# Side-chain swaps in a nanobody against a phosphopantetheine-binding protein

Target, a phosphopantetheine-binding protein from Bacillales (possibly one domain of it): MNINVMDVLLEIIKKYYKQSSDIEINKNTKIKTLKFDSISFIRIIVEIEERLNIQFDDDFLLIEKYEILGDLEKYVLQKLNDSRT

Starting nanobody, numbered sequentially along the chain, as is the target: QVQLQQSGGGLVQAGGSLRLSCAASGRTSNVVATGWFRQAPGKEREFVGGIILSRGSTTYADSVRGRFTISRDDAKATVYLQMNSLKPEDTAVYYCATLVPREATPGSPMDAIWGQGTQVTVSS

This is the structural model for those sequences.
Amino acid sequence: MNINVMDVLLEIIKKYYKQSSDIEINKNTKIKTLKFDSISFIRIIVEIEERLNIQFDDDFLLIEKYEILGDLEKYVLQKLNDSRT
Amino acid sequence: QVQLQQSGGGLVQAGGSLRLSCAASGRTSNVVATGWFRQAPGKEREFVGGIILSRGSTTYADSVRGRFTISRDDAKATVYLQMNSLKPEDTAVYYCATLVPREATPGSPMDAIWGQGTQVTVSS
Repeated sequence: MNINVMDVLLEIIKKYYKQSSDIEINKNTKIKTLKFDSISFIRIIVEIEERLNIQFDDDFLLIEKYEILGDLEKYVLQKLNDSRT
Repeated sequence: QVQLQQSGGGLVQAGGSLRLSCAASGRTSNVVATGWFRQAPGKEREFVGGIILSRGSTTYADSVRGRFTISRDDAKATVYLQMNSLKPEDTAVYYCATLVPREATPGSPMDAIWGQGTQVTVSS
């Protein structure tokens, strides 16, 4: 199975991104520019965990741990790799 | 449907403690996560801390870490925010919010259900 983590993240993020902007969202996008309300990031994490069958570490549940979406992608890839070993 | 009733709060001296409660009613087995938020006058609402109920994972904003603790009583469908070592800058209206699936099917979008808010005032 060929998992594209960024595609999964974008699908989930777009459910909760309510800005009217049509700006493309990619791995270089700064998370702060997405302006999630305070509950939306928890929503996103829970859905990532369910979709990919991984668990975030407690310290990594905070939006402040990630500057760009690529940071989140890297962390998720790390957790996927840990679950495969 | 899930409904939230908040309780606790009030006026307290700096250094004091309060415990806030967020009691869920209705289809409470559907609740996935509960978060605590606060809004001070003239400021944007900010995240205080949250719990993922399926596994008990908690997280806290840096401004409250070590002073605030989230706990739960599943039999009462209630989540608590224990606030210790309170400071005047903790003065705000505190809200709880829960995440519930919109539909019972896997992959359903989640809705946020908000409590009514409770005032916490910390005097110097």

All structures and binding changes here were computed from predicted interfaces, not measured.

## 1. A104P and P106R

The binder's A104 and P106, both in CDR3, had no steady contact with the target. The variant was scored against the starting design, and its predicted binding was judged about equivalent.

R106 hydrogen-bonded to the backbone of target E50, while P104 stayed out of contact. The added bond brought no evident gain, and the starting design remained the running best.

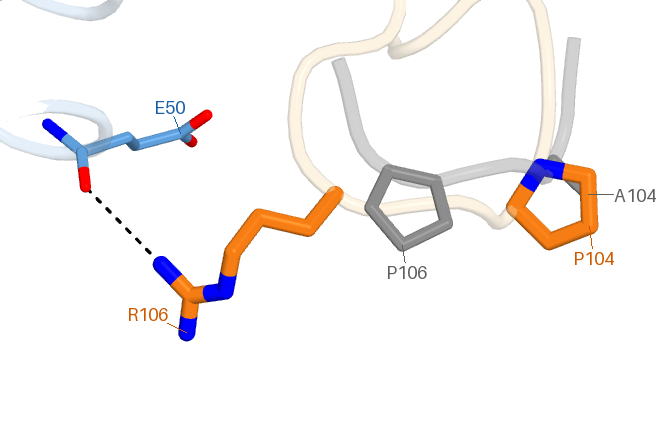
P106R and A104P with target E50, showing old side chains in gray, new ones in orange and target residues in blue. The close-ups each come from a single predicted structure, whose polar contacts are dashed; only those that persist from model to model count as bonds in the text.

## 2. R102E, E103D, P106R and A112E

Of these CDR3 residues, only A112 touched the target steadily, resting against its I39. In this variant, the modelled interaction was roughly preserved.

R106 again reached target E50. E112 formed a salt bridge with target R43 but also sat near the negative D37, so attraction and repulsion may have cancelled. None of the swaps was kept.

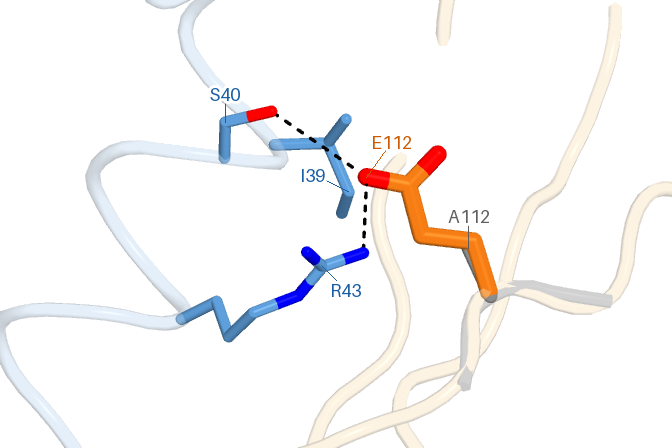
A112E with target I39, S40 and R43.

## 3. P101R and A104P

Neither P101 nor A104 in CDR3 had a steady partner on the target. The binder with both swaps was a stronger predicted hit than the running best.

R101 formed a salt bridge with target E50, and the backbone of binder G107 bonded to that glutamate too. Binder M110 lost its bond to target Y16 and settled against R43. Since P104 still made no contact, the new charge pair was the likelier cause, though it was not tested alone. Both swaps were carried forward.

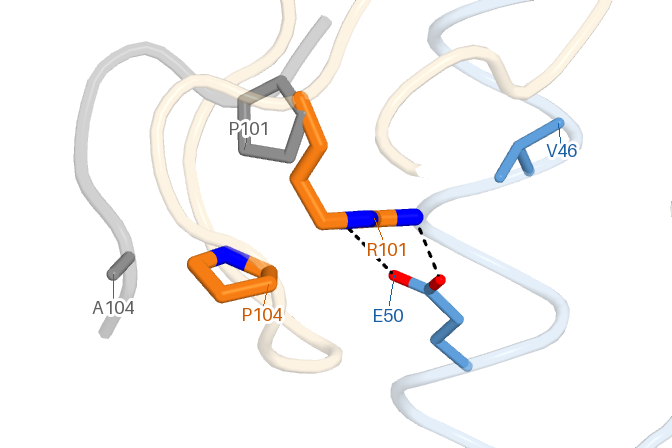
P101R and A104P with target V46 and E50.

## 4. S57K and R101T

S57 in CDR2 hydrogen-bonded to target D58, and R101 paired with target E50. Carrying these swaps, the binder was expected to attach much less firmly.

K57 traded D58 for target L61 and the backbone of F56. The short, neutral T101 made no steady contact, and binder G107 also let go of E50. These losses probably outweighed a new salt bridge between binder R65 and target D59. The variant was dropped.

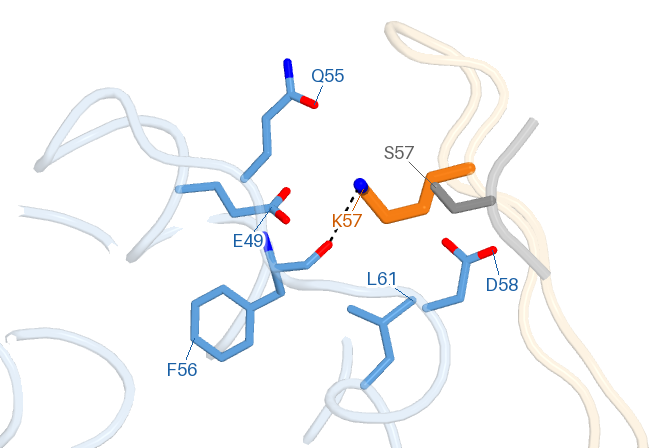
S57K with target E49, Q55, F56, D58 and L61.

## 5. R55K, T59L, R101H and M110Y

In CDR2, R55 paired with target E49, leaned on Q55 and bonded to the F56 backbone, while T59 lay against target L61 and L62. In CDR3, R101 held target E50 and M110 touched R43 and V46. Scored against the running best, the variant's predicted binding was judged far worse.

K55 kept the salt bridge but lost the backbone bond, and L59 kept both leucine contacts. H101 and Y110 offered E50 hydrogen bonds in place of a salt bridge, and Y110 left R43. Losing the two arginines, with their reach and multiple hydrogen-bond donors, may explain the drop. Nothing was retained.

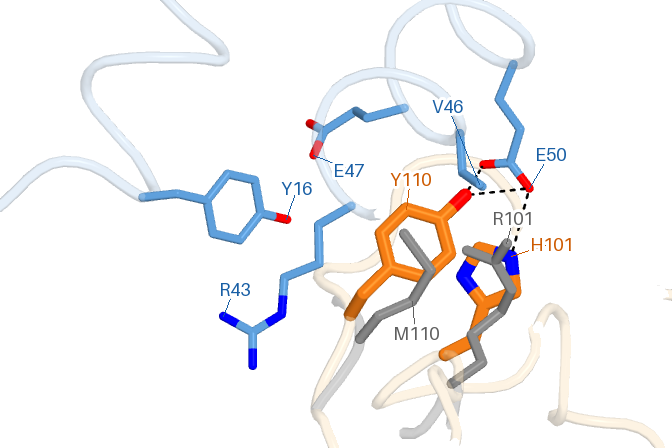
M110Y and R101H with target Y16, R43, V46, E47 and E50.

## 6. S57D, T58S, T59S and L99R

In CDR2, S57 bonded to target D58, T58 grazed it, and T59 covered target L61 and L62. L99 in CDR3 nestled among target I39, I42 and R43. The modelled interaction was greatly weakened.

No reliable pose emerged, so the new contacts were unknown. Like charges may have clashed, binder D57 with target D58 or binder R99 with target R43. The running best stood.

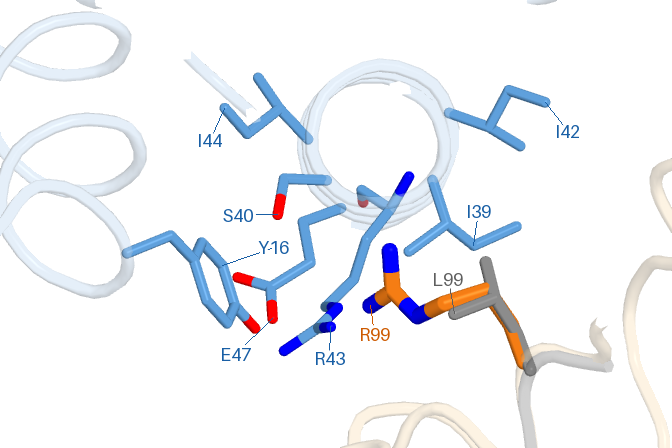
L99R laid onto the earlier design's pose, with target I39, I42, R43 and neighbouring residues.

## 7. R55F, S57W, T59R and M110Q

Binder R55, S57 and T59 held the target's E49, D58 and L61–L62 respectively, while M110 rested on its R43 and V46. This variant was a weaker predicted hit than the running best.

The pose shifted. F55 and W57 both met target N53, R59 took over the salt bridge to E49, and Q110 bonded through its backbone to Y16 and R43. The aromatic rings apparently made poor substitutes for the polar bonds of CDR2, and the swaps were discarded.

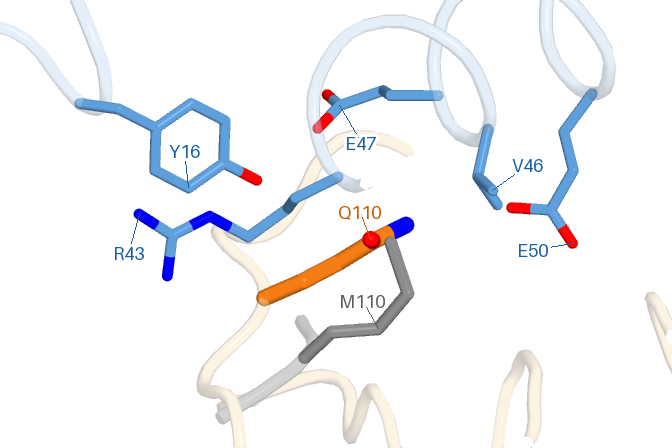
M110Q with target Y16, R43, V46, E47 and E50.

## 8. A97I and L99H

In CDR3, A97 only brushed target I39, whereas L99 sat against I39, I42 and R43. With these swaps, the binder was predicted to attach less firmly.

I97 packed against I39, and H99 bonded to that residue's backbone but lost I42. A polar ring may have suited this largely hydrophobic spot poorly, although the two effects could not be separated. Neither swap was kept.

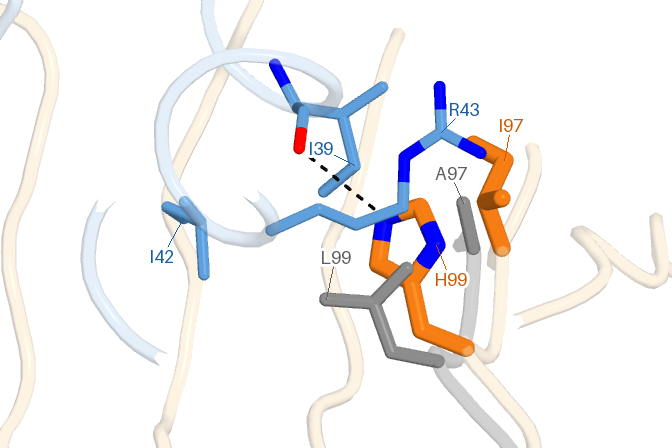
L99H and A97I with target I39, I42 and R43.

## 9. A33G and M110K

A33 in CDR1 lightly touched target I42, and M110 in CDR3 lay on target R43 and V46. Against the running best, the variant's computed binding was judged far worse.

The model could not place the binder with confidence. K110 may have been repelled by target R43, or G33 may have loosened CDR1. The running best was unchanged.

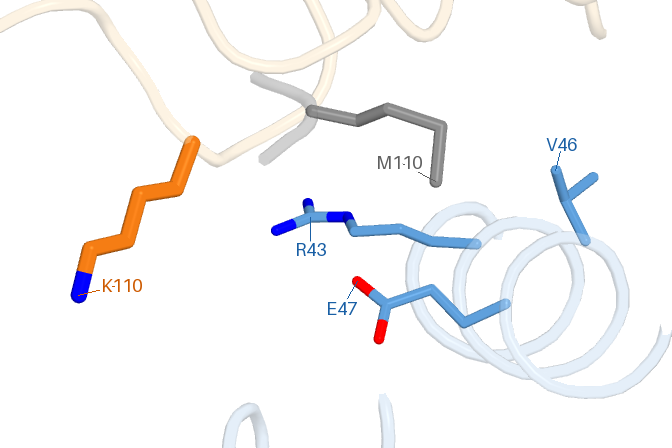
M110K laid onto the earlier design's pose, with target R43, V46 and E47.

## 10. A112R

A112 in CDR3 touched only target I39. In the A112R variant, the predicted interaction was strengthened.

R112 kept that contact and added a salt bridge to target D37 and a hydrogen bond to S40. As the only swap, it earned the credit. Arginine probably suited the site by complementing D37, whereas the glutamate in variant 2 had brought a like charge near it. This became the running best.

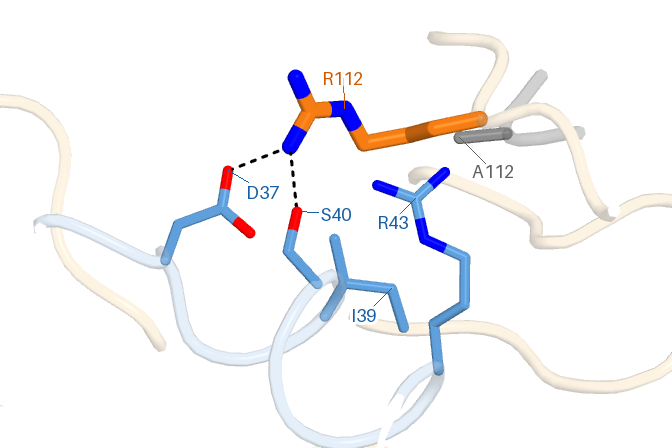
A112R with target D37, I39, S40 and R43.

## 11. A97R, L99G, T105G and P109M

Within CDR3, A97 skimmed target I39, L99 packed against I39, I42 and R43, T105 had no steady contact, and P109 grazed target Y16. The binder with all four swaps was a stronger predicted hit than the running best.

The pose shifted, and R97 lay along target I39, formed a salt bridge with D37 and bonded to S40. G99 and G105 made only glancing contacts and M109 no steady one, while binder M110 left target R43 and V46. A second arginine at D37 plausibly helped, perhaps with G99 making room, but no swap was isolated. All four were carried forward.

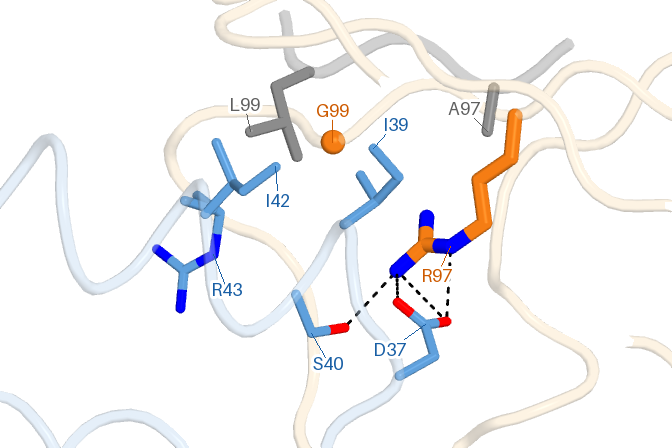
A97R and L99G with target D37, I39, S40, I42 and R43.

## 12. R55Q and V100D

R55 in CDR2 engaged target E49, Q55 and F56, while V100 in CDR3 just reached target R43. Carrying these swaps, the binder was expected to attach far less firmly.

It adopted a different pose, with its new glutamine against target D59 and D100 only grazing V46. Loss of the E49 salt bridge was a likely cause, though the added negative charge may have contributed. The variant was set aside.

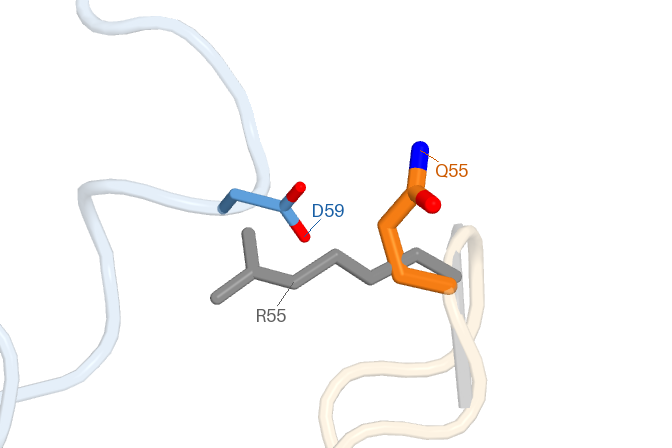
R55Q with target D59, the old binder laid onto the new pose.

## 13. V32A

V32 in CDR1 packed against target V46. When the variant was scored against the running best, its predicted binding was judged far worse.

A32 scarcely reached V46. Removing two methyl groups probably left a gap in an important hydrophobic contact, and the valine stayed.

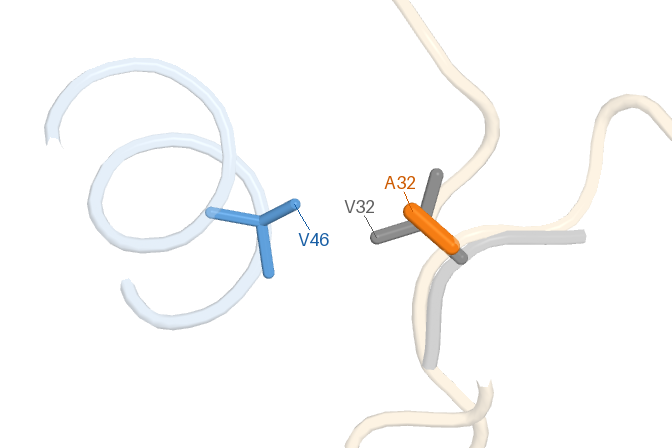
V32A with target V46.

## 14. G35A

G35 in CDR1 made only a faint contact with target I39. In the G35A variant, the modelled interaction was severely weakened.

There was no dependable pose to inspect. Even one methyl group may have crowded the space that I39 occupied, so the glycine was retained.

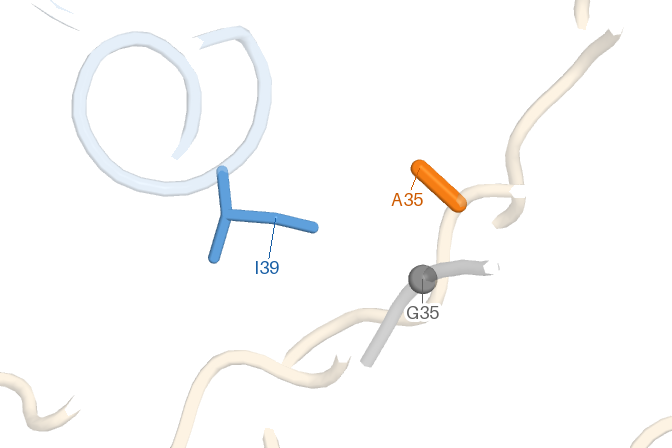
G35A with target I39.

## 15. T59S and S108V

T59 in CDR2 bonded to the backbone of target D58 and rested on L61 and L62. S108 in CDR3 had no steady contact. This variant was a much weaker predicted hit than the running best.

Its pose was too uncertain to reveal contacts. Serine lacks threonine's methyl group, which may have been needed against the leucines, but neither here nor in variant 6 was T59S tested alone. Both swaps were dropped.

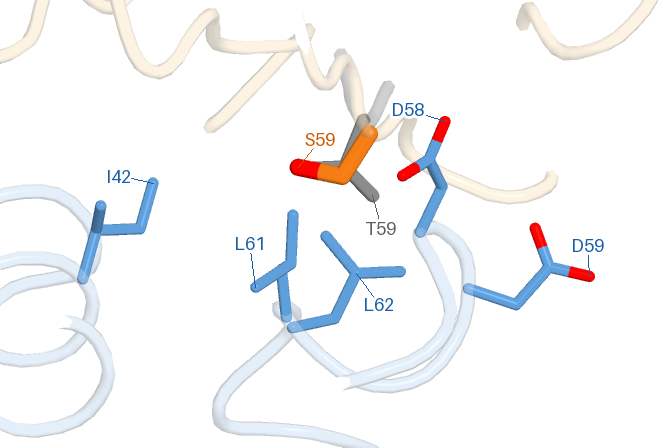
T59S with target I42, D58, D59, L61 and L62.

## 16. E103N

E103 in CDR3 lightly touched target Y16 and R43. Carrying E103N, the binder was predicted to attach less firmly.

N103 had no steady contact, and binder V32 lost its packing on target V46. The negative charge may have helped near R43, consistent with aspartate being tolerated in variant 2, but the contacts did not clearly explain the result. The swap was not kept.

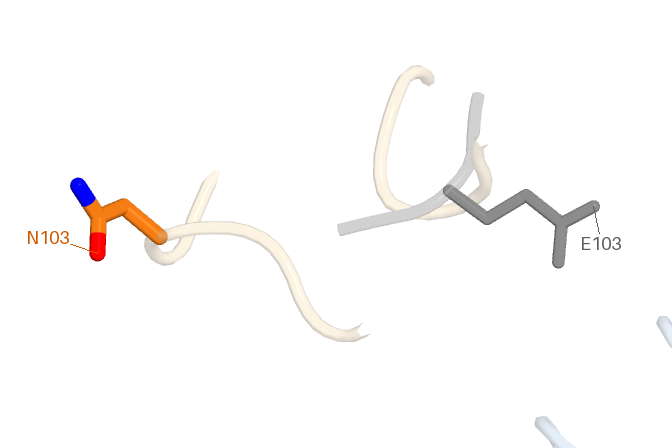
E103N with the old binder laid onto the new pose, and no target residue close enough to be drawn.

## What this target wants from a binder

The best design overall was variant 11, carrying A97R, L99G, P101R, A104P, T105G, P109M and A112R. Its predicted binding was far better than the start's, with moderate confidence in the modelled interface.

Final sequence: QVQLQQSGGGLVQAGGSLRLSCAASGRTSNVVATGWFRQAPGKEREFVGGIILSRGSTTYADSVRGRFTISRDDAKATVYLQMNSLKPEDTAVYYCRTGVRREPGPGSMMDRIWGQGTQVTVSS

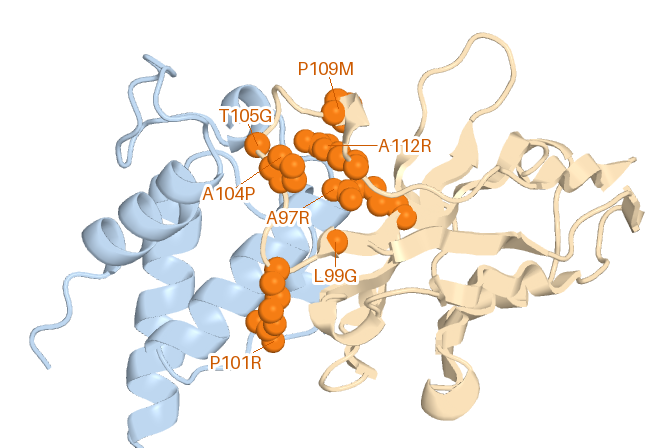
The whole final complex, with the target in pale blue, the binder in pale orange and side chains that differ from the start as orange spheres.

The predictions favored arginines facing the target's acidic residues: binder R97 and R112 at D37, R101 at E50, R55 at E49 and framework R65 at D59. Among these gains, only R112 was tested alone.

They also favored close hydrophobic packing, with binder V32 on target V46, I52 on I42, V46 and L61, and framework F37 and F47 around I39. Binder S57 and T59 supplied small polar side chains for hydrogen bonds to target D58, with T59 also covering L61 and L62.

Single swaps argued against shrinking binder V32, enlarging G35 or replacing E103 with asparagine. Combined swaps suggested, less certainly, avoiding the loss of R55 or R101, bulky or charged residues at binder position 57, serine at 59, and positive charges at 99 or 110, close to the target's R43.